# Nanobody substitutions at the surface of an anti-sigma factor antagonist

## The starting design

The starting design is a 120-residue nanobody (VHH) modelled against an anti-sigma factor antagonist from unclassified Candidatus Omnitrophota, possibly a single domain of that protein.

Target sequence: MKIRQSDINGIKVLDVEGDVNMDNSQELRAVLKQLVKDGVKKLLVDLSGSNYIDSSCLATFIEMRKKMNEIDGNIYISSVSGKVKGIFEVSKVDTLFKIFSSKKEALEQI

Starting binder: QVQLQESGGGLVQPGGSLRLSCAASGLTFSNAFLSWYRQAPGKERELVATTFTGMDVTQYADSVKGRFTISRDNAKNTVSLQMNSLKPEDTAVYYCNLLRFANYEYYNYWGQGTQVTVSS

Predicted complex (target, then binder):
Amino acid sequence: MKIRQSDINGIKVLDVEGDVNMDNSQELRAVLKQLVKDGVKKLLVDLSGSNYIDSSCLATFIEMRKKMNEIDGNIYISSVSGKVKGIFEVSKVDTLFKIFSSKKEALEQI
Amino acid sequence: QVQLQESGGGLVQPGGSLRLSCAASGLTFSNAFLSWYRQAPGKERELVATTFTGMDVTQYADSVKGRFTISRDNAKNTVSLQMNSLKPEDTAVYYCNLLRFANYEYYNYWGQGTQVTVSS
């Protein structure tokens, strides 16, 4: 798994490349926790490069949503498709987030 | 074989309390969402409360927030739902759910349900 960070129009963008599983999910969690600690107010996580995420990744997104709300920020998700879309739907995590079909769409609307 | 068994349901007056319990066998709780759902007659099953092992990610439906508390006892391998200030609209069958995505596998286990009836 590889995580790329960029800043686009005042939005912190994380591009997650590769699957998030038990071996690497703590790496993603550490990155997200640091961004909240740094005071990032607009965070977009793009999952176009990921074909699988595990339960701990889902839980991390919920945790970060709570922490972002505490600092009056928002976390957004884009490019959820295939198996990852099914994972979001079964877990009901899709009801907790603004999920965009693409990174481009998300950047236009945030 | 994973089995979930709910207990603690019953008949209670409005304003009363009940504590539901869900015991798991065949695994210990790890890397999983532990949830309570409910289904009233003629309605769809709805999420009531959820938590995750090892993280502070507890969520509640708005209709129960402040009245219900989900908790876990690792030593007993159980998840519980403390239900306070019960209302007639809380009447439903309550289901325990374990949901895990790990090792490219999908595990979704349900208990058989326990009836909660709130009536004067």

Nothing here is measured in a laboratory: structures and outcomes alike are computed. Numbering is sequential along each chain and follows no antibody scheme.

The binder's CDR1 and CDR2 lie along the target helix that begins near Ser55, with binder Phe33, Phe52 and Val57 meeting around target Ala59. In CDR3, binder Leu99 and Phe101 reach the helix bearing target Val90, while binder Tyr104 rests on the loop residues Asp19 and Tyr52 of the target.

All substitutions are in the binder. Each mutant is made from, and compared with, the incumbent, meaning the best design so far, and is kept only if it improves on it.

## CDR3 and CDR1

With isoleucine in place of Phe101 and aspartate in place of Asn108, predicted affinity decreases sharply. No reliable pose emerges. Phe101 normally lies against target Asp54, Leu58, Ile87 and Val90, whereas Asn108 only grazes Val90. Loss of the ring is the likelier cause, though the pairing leaves this open.

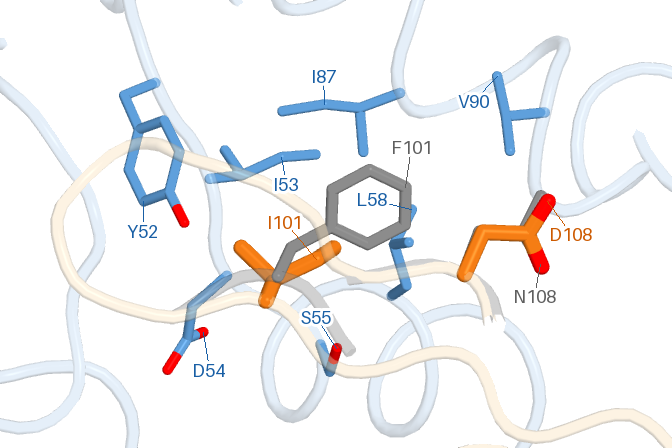
Isoleucine at 101 and aspartate at 108, laid onto the earlier pose near target Leu58, Ile87 and Val90, with old side chains gray, new ones orange and target residues blue. Here and below, any dashes link polar atoms that lie close in one sampled model; only those that persist from model to model count as bonds in the text.

Given proline in place of Phe33 and arginine in place of Tyr106, the binder is expected to bind less readily. Proline gives up the packing on target Ser55, Leu58, Ala59 and Ile62, while arginine settles on target Val90. The pose shifts, carrying binder Phe52 over to target Ile62, Lys92 and Val93.

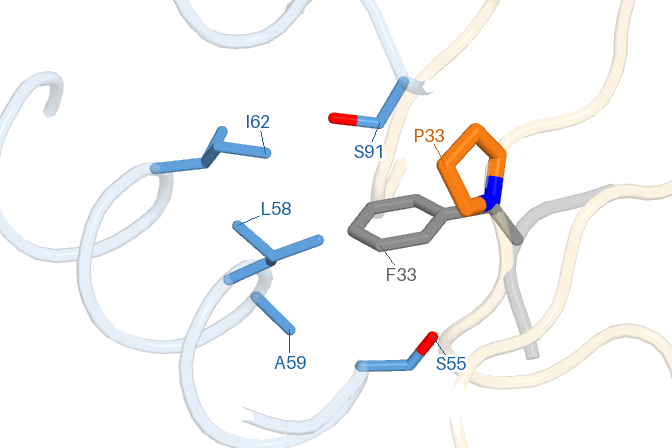
Proline in place of Phe33, with target Ser55, Leu58, Ala59, Ile62 and Ser91.

For valine in place of Asn31 and phenylalanine in place of Leu99, the prediction is a large loss of affinity. Valine packs on target Met22, Ser55 and Ser56 but cannot keep asparagine's hydrogen bond to the Ser56 backbone. Phe99 retains leucine's partners, yet binder Phe101 leaves target Asp54 and Leu58, possibly crowded by the added ring.

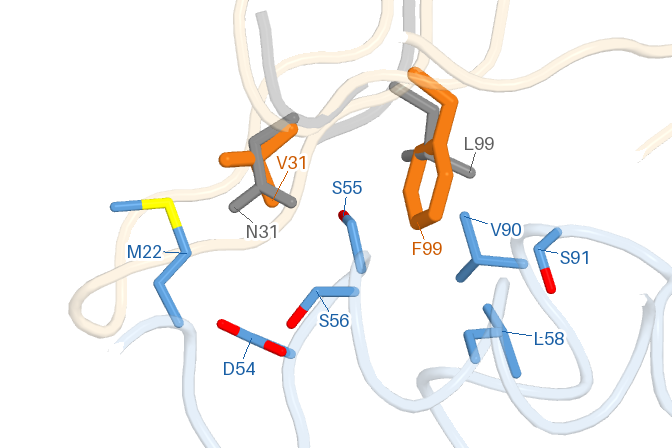
Valine at 31 and phenylalanine at 99, with target Met22, Ser56, Val90 and Ser91.

The model suggests that leucine in place of Ala102, with isoleucine in place of Glu105, leaves affinity far lower. The backbone hydrogen bond from position 102 to target Tyr52 disappears, and binder Tyr104 loses target Asp19. Neither new side chain finds appreciable packing, so their greasy bulk may simply disturb the loop.

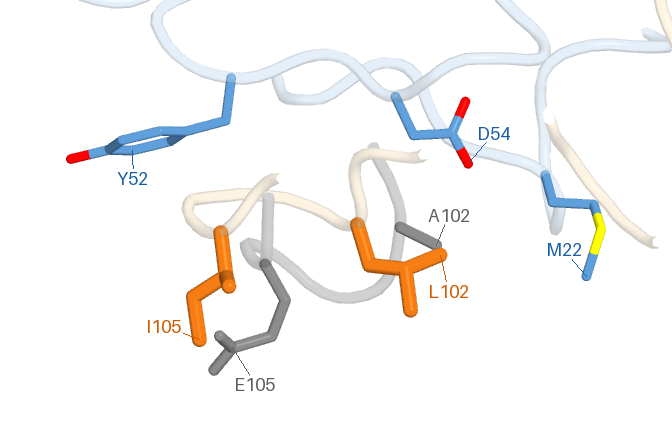
Leucine at 102 and isoleucine at 105, with target Met22, Tyr52 and Asp54.

With aspartate in place of Asn31 and leucine in place of Tyr106, predicted affinity is roughly maintained. Asp31 trades the bond to target Ser56 for packing on Met22 and a backbone hydrogen bond to Ser55. Leu106 forfeits only a glancing contact with target Val90. The starting design remains the incumbent.

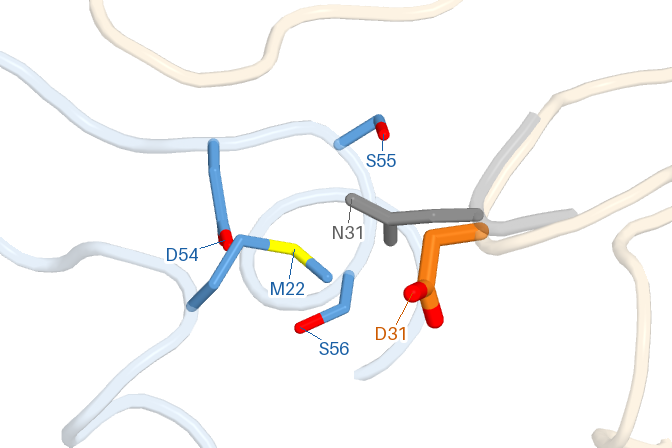
Aspartate in place of Asn31, with target Met22, Asp54, Ser55 and Ser56.

## The rim beside target Val90

Carrying serine in place of Asn108, the binder is expected to bind less readily. The faint contact with target Val90 goes, as does a salt bridge between binder Asp56 and target Lys66. This hints at an indirect effect on how the binder sits.

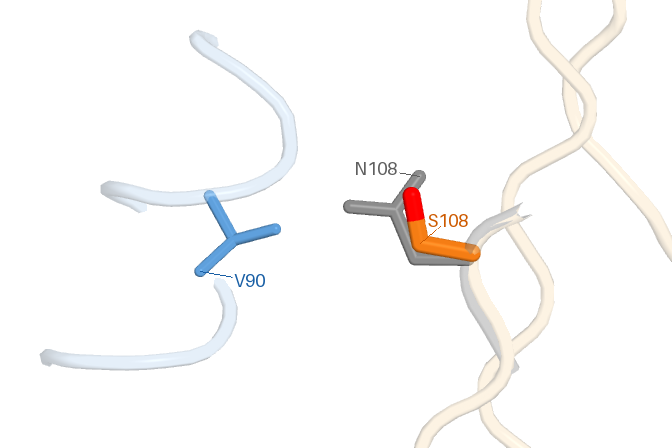
Serine in place of Asn108, beside target Val90.

For isoleucine in place of Asn108, the predicted outcome is a loss of affinity. Isoleucine packs on target Val90, but binder Phe101 loses that same partner. Since both less and more contact at 108 fare worse, asparagine may matter chiefly for the shape of the loop.

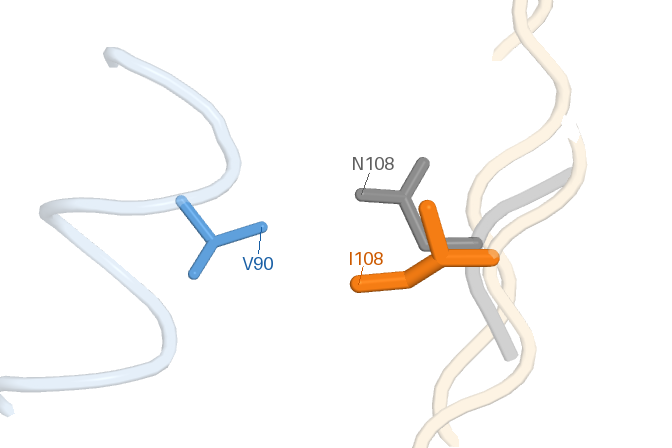
Isoleucine in place of Asn108, beside target Val90.

## CDR2 along the target helix

The model suggests that tyrosine in place of Phe52, with glutamate in place of Tyr106, leaves affinity higher. Binder Tyr52 keeps the ring against target Ser55 and Ala59, with less contact at Ser56, and Glu106 skims target Val90 as tyrosine did. The contacts do not explain the gain. Both substitutions enter the incumbent.

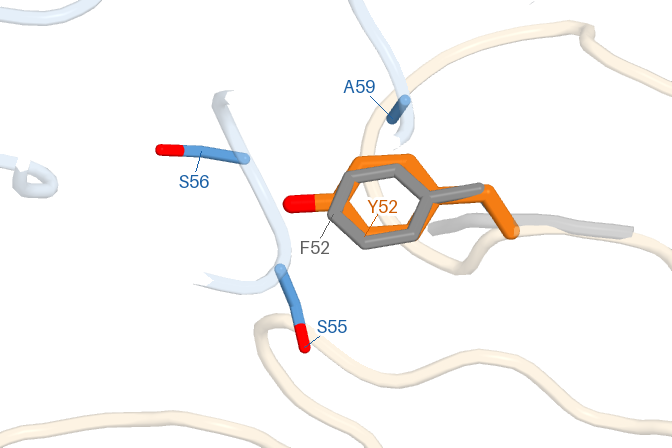
Tyrosine in place of Phe52, with target Ser55, Ser56 and Ala59.

With arginine in place of Met55 and asparagine in place of Ala102, predicted affinity increases. Methionine only packed on target Arg29, Ala59 and Thr60. Arginine forms a salt bridge with target Glu63 and hydrogen bonds to Thr60 and the Ser56 backbone, plausibly outweighing the like charge of nearby Arg29. Asn102 preserves the backbone bond to target Tyr52, and binder Asn31 gains a hydrogen bond to target Asp54. Both substitutions are carried forward, their separate shares unknown.

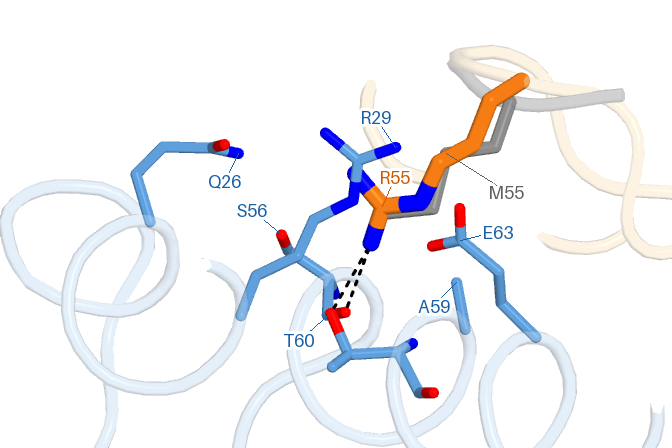
Arginine in place of Met55, with target Arg29, Ser56, Thr60 and Glu63.

Given leucine in place of Val57 and threonine in place of Asn108, the binder is expected to bind less readily. Leucine keeps target Ala59 and Glu63 but misses Ile62, and threonine makes no lasting contact. Other replacements of Asn108 are unfavorable alone, so leucine need not be responsible.

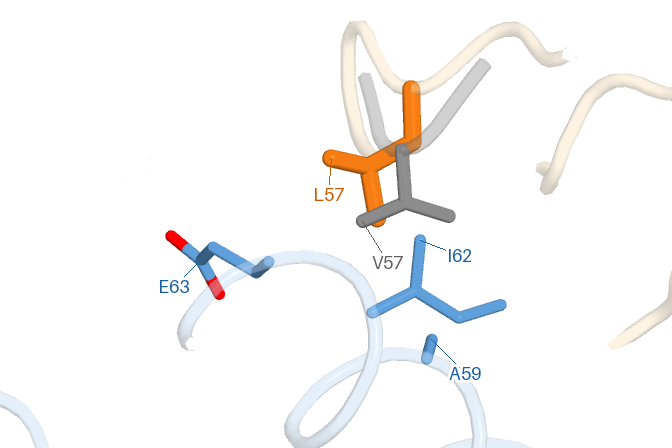
Leucine in place of Val57, with target Ala59, Ile62 and Glu63.

## The loops around target Ser55

For aspartate in place of Arg100, the prediction is a large loss of affinity. Either residue only brushes target Ser55. Elsewhere, binder Gln59 leaves target Ile62 and binder Tyr37 meets target Lys92. These contacts explain little, although a negative charge might be unwelcome in the neighborhood of target Asp54.

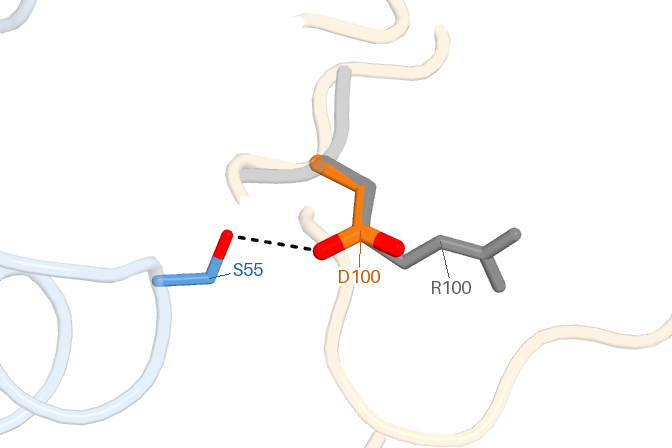
Aspartate in place of Arg100, beside target Ser55.

The model suggests that lysine in place of Leu99, with threonine in place of Phe101, leaves affinity far lower. The binder cannot be placed with confidence. Two hydrophobic side chains that covered target Leu58, Ile87 and Val90 become charged or polar, probably a poor match for that nonpolar surface.

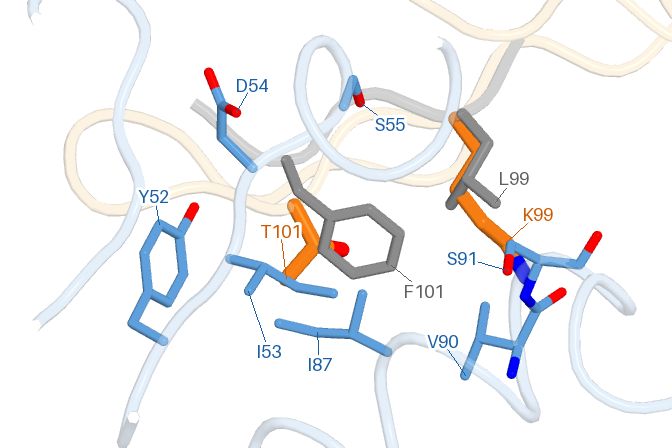
Lysine at 99 and threonine at 101, laid onto the earlier pose near target Ile87, Val90 and Ser91.

With arginine in place of Asn31 and leucine in place of Arg55, predicted affinity falls steeply. Arg31 keeps target Met22 but drops the hydrogen bonds to Asp54, Ser55 and Ser56. Leu55 packs on target Arg29 and Ala59 without bonding to Thr60 or Glu63. New polar contacts elsewhere, including binder Asp56 with target Lys66, apparently do not compensate.

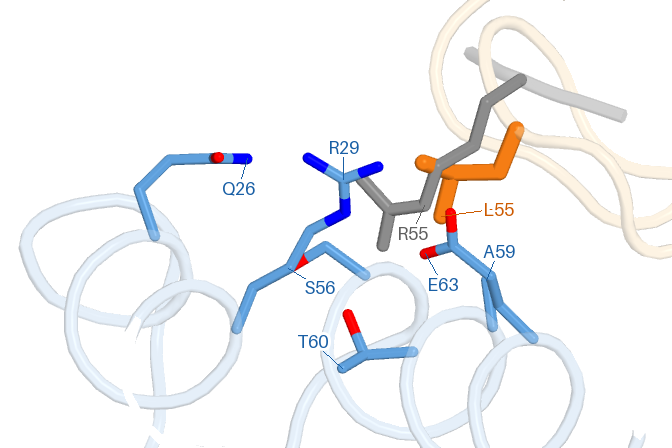
Leucine in place of Arg55, with target Arg29, Ala59, Thr60 and Glu63.

Bearing leucine in place of Ala32 and serine in place of Phe101, the binder is expected to bind much less readily. Leu32 loses alanine's slight touch on target Ser55. Ser101 retains a backbone bond to target Ser55 and contact with Ile87, but no longer covers Asp54, Leu58 or Val90. Binder Tyr104 also loses bonds to target Asp19 and Tyr52, suggesting that the ring at 101 helps position the rest of CDR3.

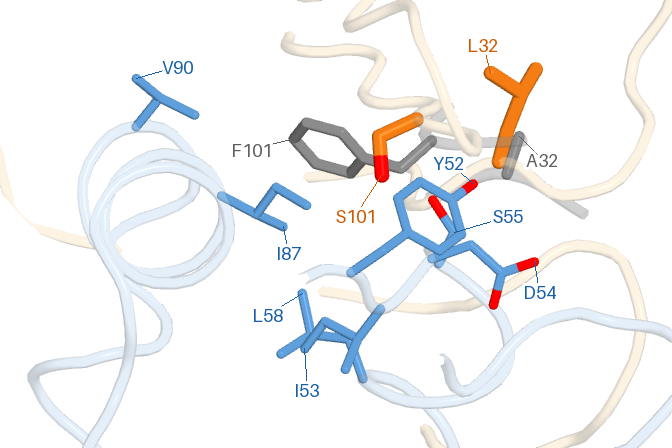
Serine at 101 and leucine at 32, with target Ser55, Leu58, Ile87 and Val90.

For aspartate in place of both Asn31 and Arg55, the predicted outcome is a large loss of affinity. Asp55 forms a salt bridge with target Arg29 but surrenders the bonds to Ser56, Thr60 and Glu63. Asp31 is left skimming target Ser55. It was tolerated earlier, but here it replaces an asparagine with more bonds to lose, so either substitution may contribute.

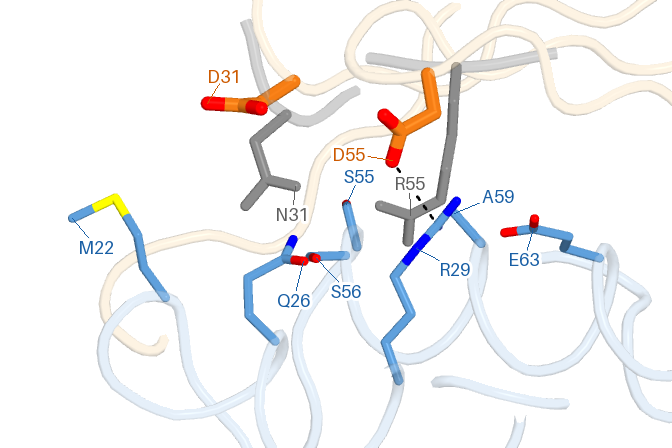
Aspartates at 55 and 31, with target Met22, Arg29, Ser55 and Glu63.

The model suggests that leucine in place of Arg55, with lysine in place of Arg100, leaves affinity lower. Lys100 keeps the charge and the marginal contact with target Ser55. Leu55 offers only packing on target Ala59 and Glu63, and binder Asn31 loses its hydrogen bonds although it is unchanged. Arg55 may therefore help hold CDR1 in register.

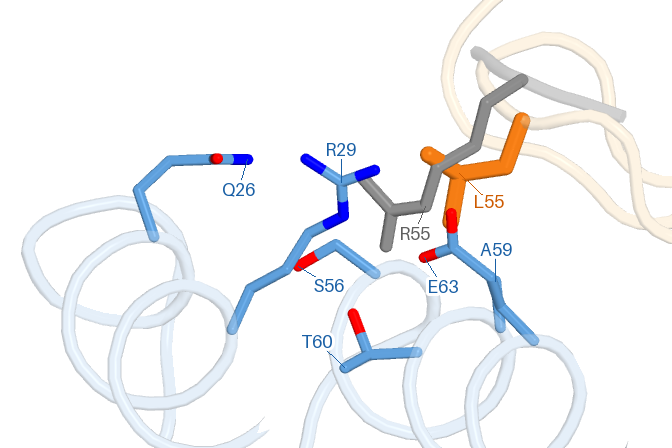
Leucine in place of Arg55, with target Ser56, Ala59, Thr60 and Glu63.

## The aromatic side chains facing the helix

With valine in place of Tyr52 and proline in place of Phe101, predicted affinity decreases sharply. The modelled pose becomes unreliable. Both rings flanking target Ser55 are gone, and proline lacks the amide hydrogen a backbone needs to donate a hydrogen bond. Either change could be disruptive.

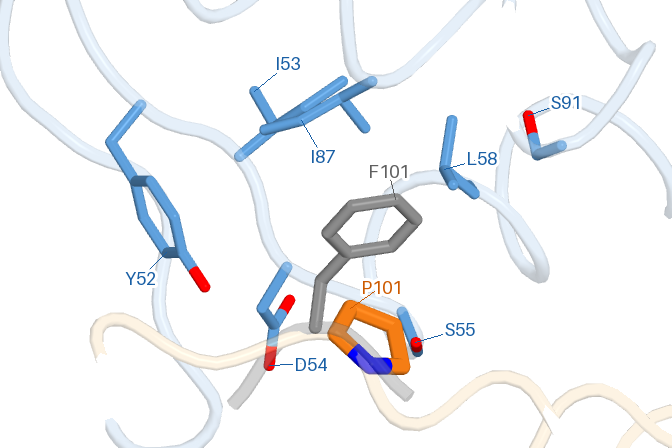
Proline in place of Phe101, laid onto the earlier pose near target Asp54, Ser55, Leu58 and Ile87.

Given leucine in place of Phe33, the binder is expected to bind more readily. Leucine keeps only target Leu58, releasing Ser55, Ala59 and Ile62. Binder Tyr37 now packs on target Lys92, and binder Gln59 exchanges packing on target Ile62 for a hydrogen bond to Arg65. The smaller side chain may let the surfaces settle better while still reaching Leu58, which proline did not. This mutant becomes the incumbent.

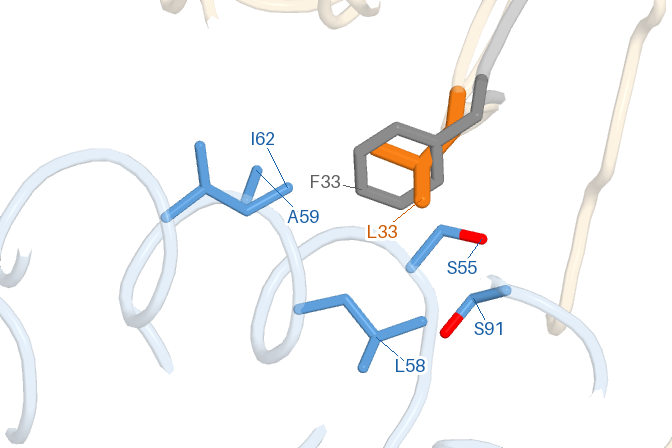
Leucine in place of Phe33, with target Ser55, Leu58, Ala59 and Ile62.

## The resulting complex

The best design overall carries Leu33, Tyr52, Arg55, Asn102 and Glu106. It is predicted to bind far better than the starting design, with a confidently modelled interface.

Final binder: QVQLQESGGGLVQPGGSLRLSCAASGLTFSNALLSWYRQAPGKERELVATTYTGRDVTQYADSVKGRFTISRDNAKNTVSLQMNSLKPEDTAVYYCNLLRFNNYEEYNYWGQGTQVTVSS

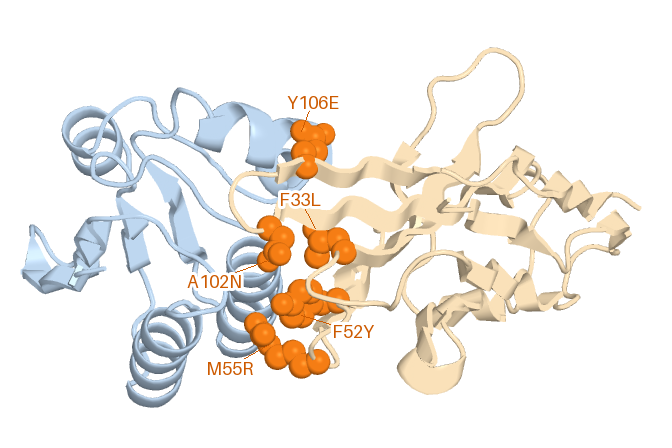
The whole final complex, with the target pale blue, the binder pale orange and side chains that differ from the start as orange spheres.

## What the predictions favor

The predictions favor a hydrophobic center, with binder Phe101 over target Leu58, Ile87 and Val90 and its backbone bonded to target Ser55. Leucines at binder 33 and 99 flank it. Every mutant lacking Phe101 fares far worse, although each also carries a second substitution.

Along the target helix, they favor tyrosine at binder 52 against Ala59, valine at 57 against Ile62, and arginine at 55 reaching Thr60 and Glu63. Binder Asn31 supplies a compact hydrogen-bonding group for target Asp54 and Ser56. Binder Asn102 and Tyr104 bond through their backbones to target Tyr52, and Tyr104 also engages target Asp19.

Binder Arg100 and Asn108 are best retained despite their slight contacts, whereas position 106 appears more permissive. The predictions disfavor aspartate at 100 and, on the evidence of paired substitutions, proline at 33, leucine or aspartate at 55, phenylalanine or lysine at 99, and added hydrophobic bulk at 102 and 105.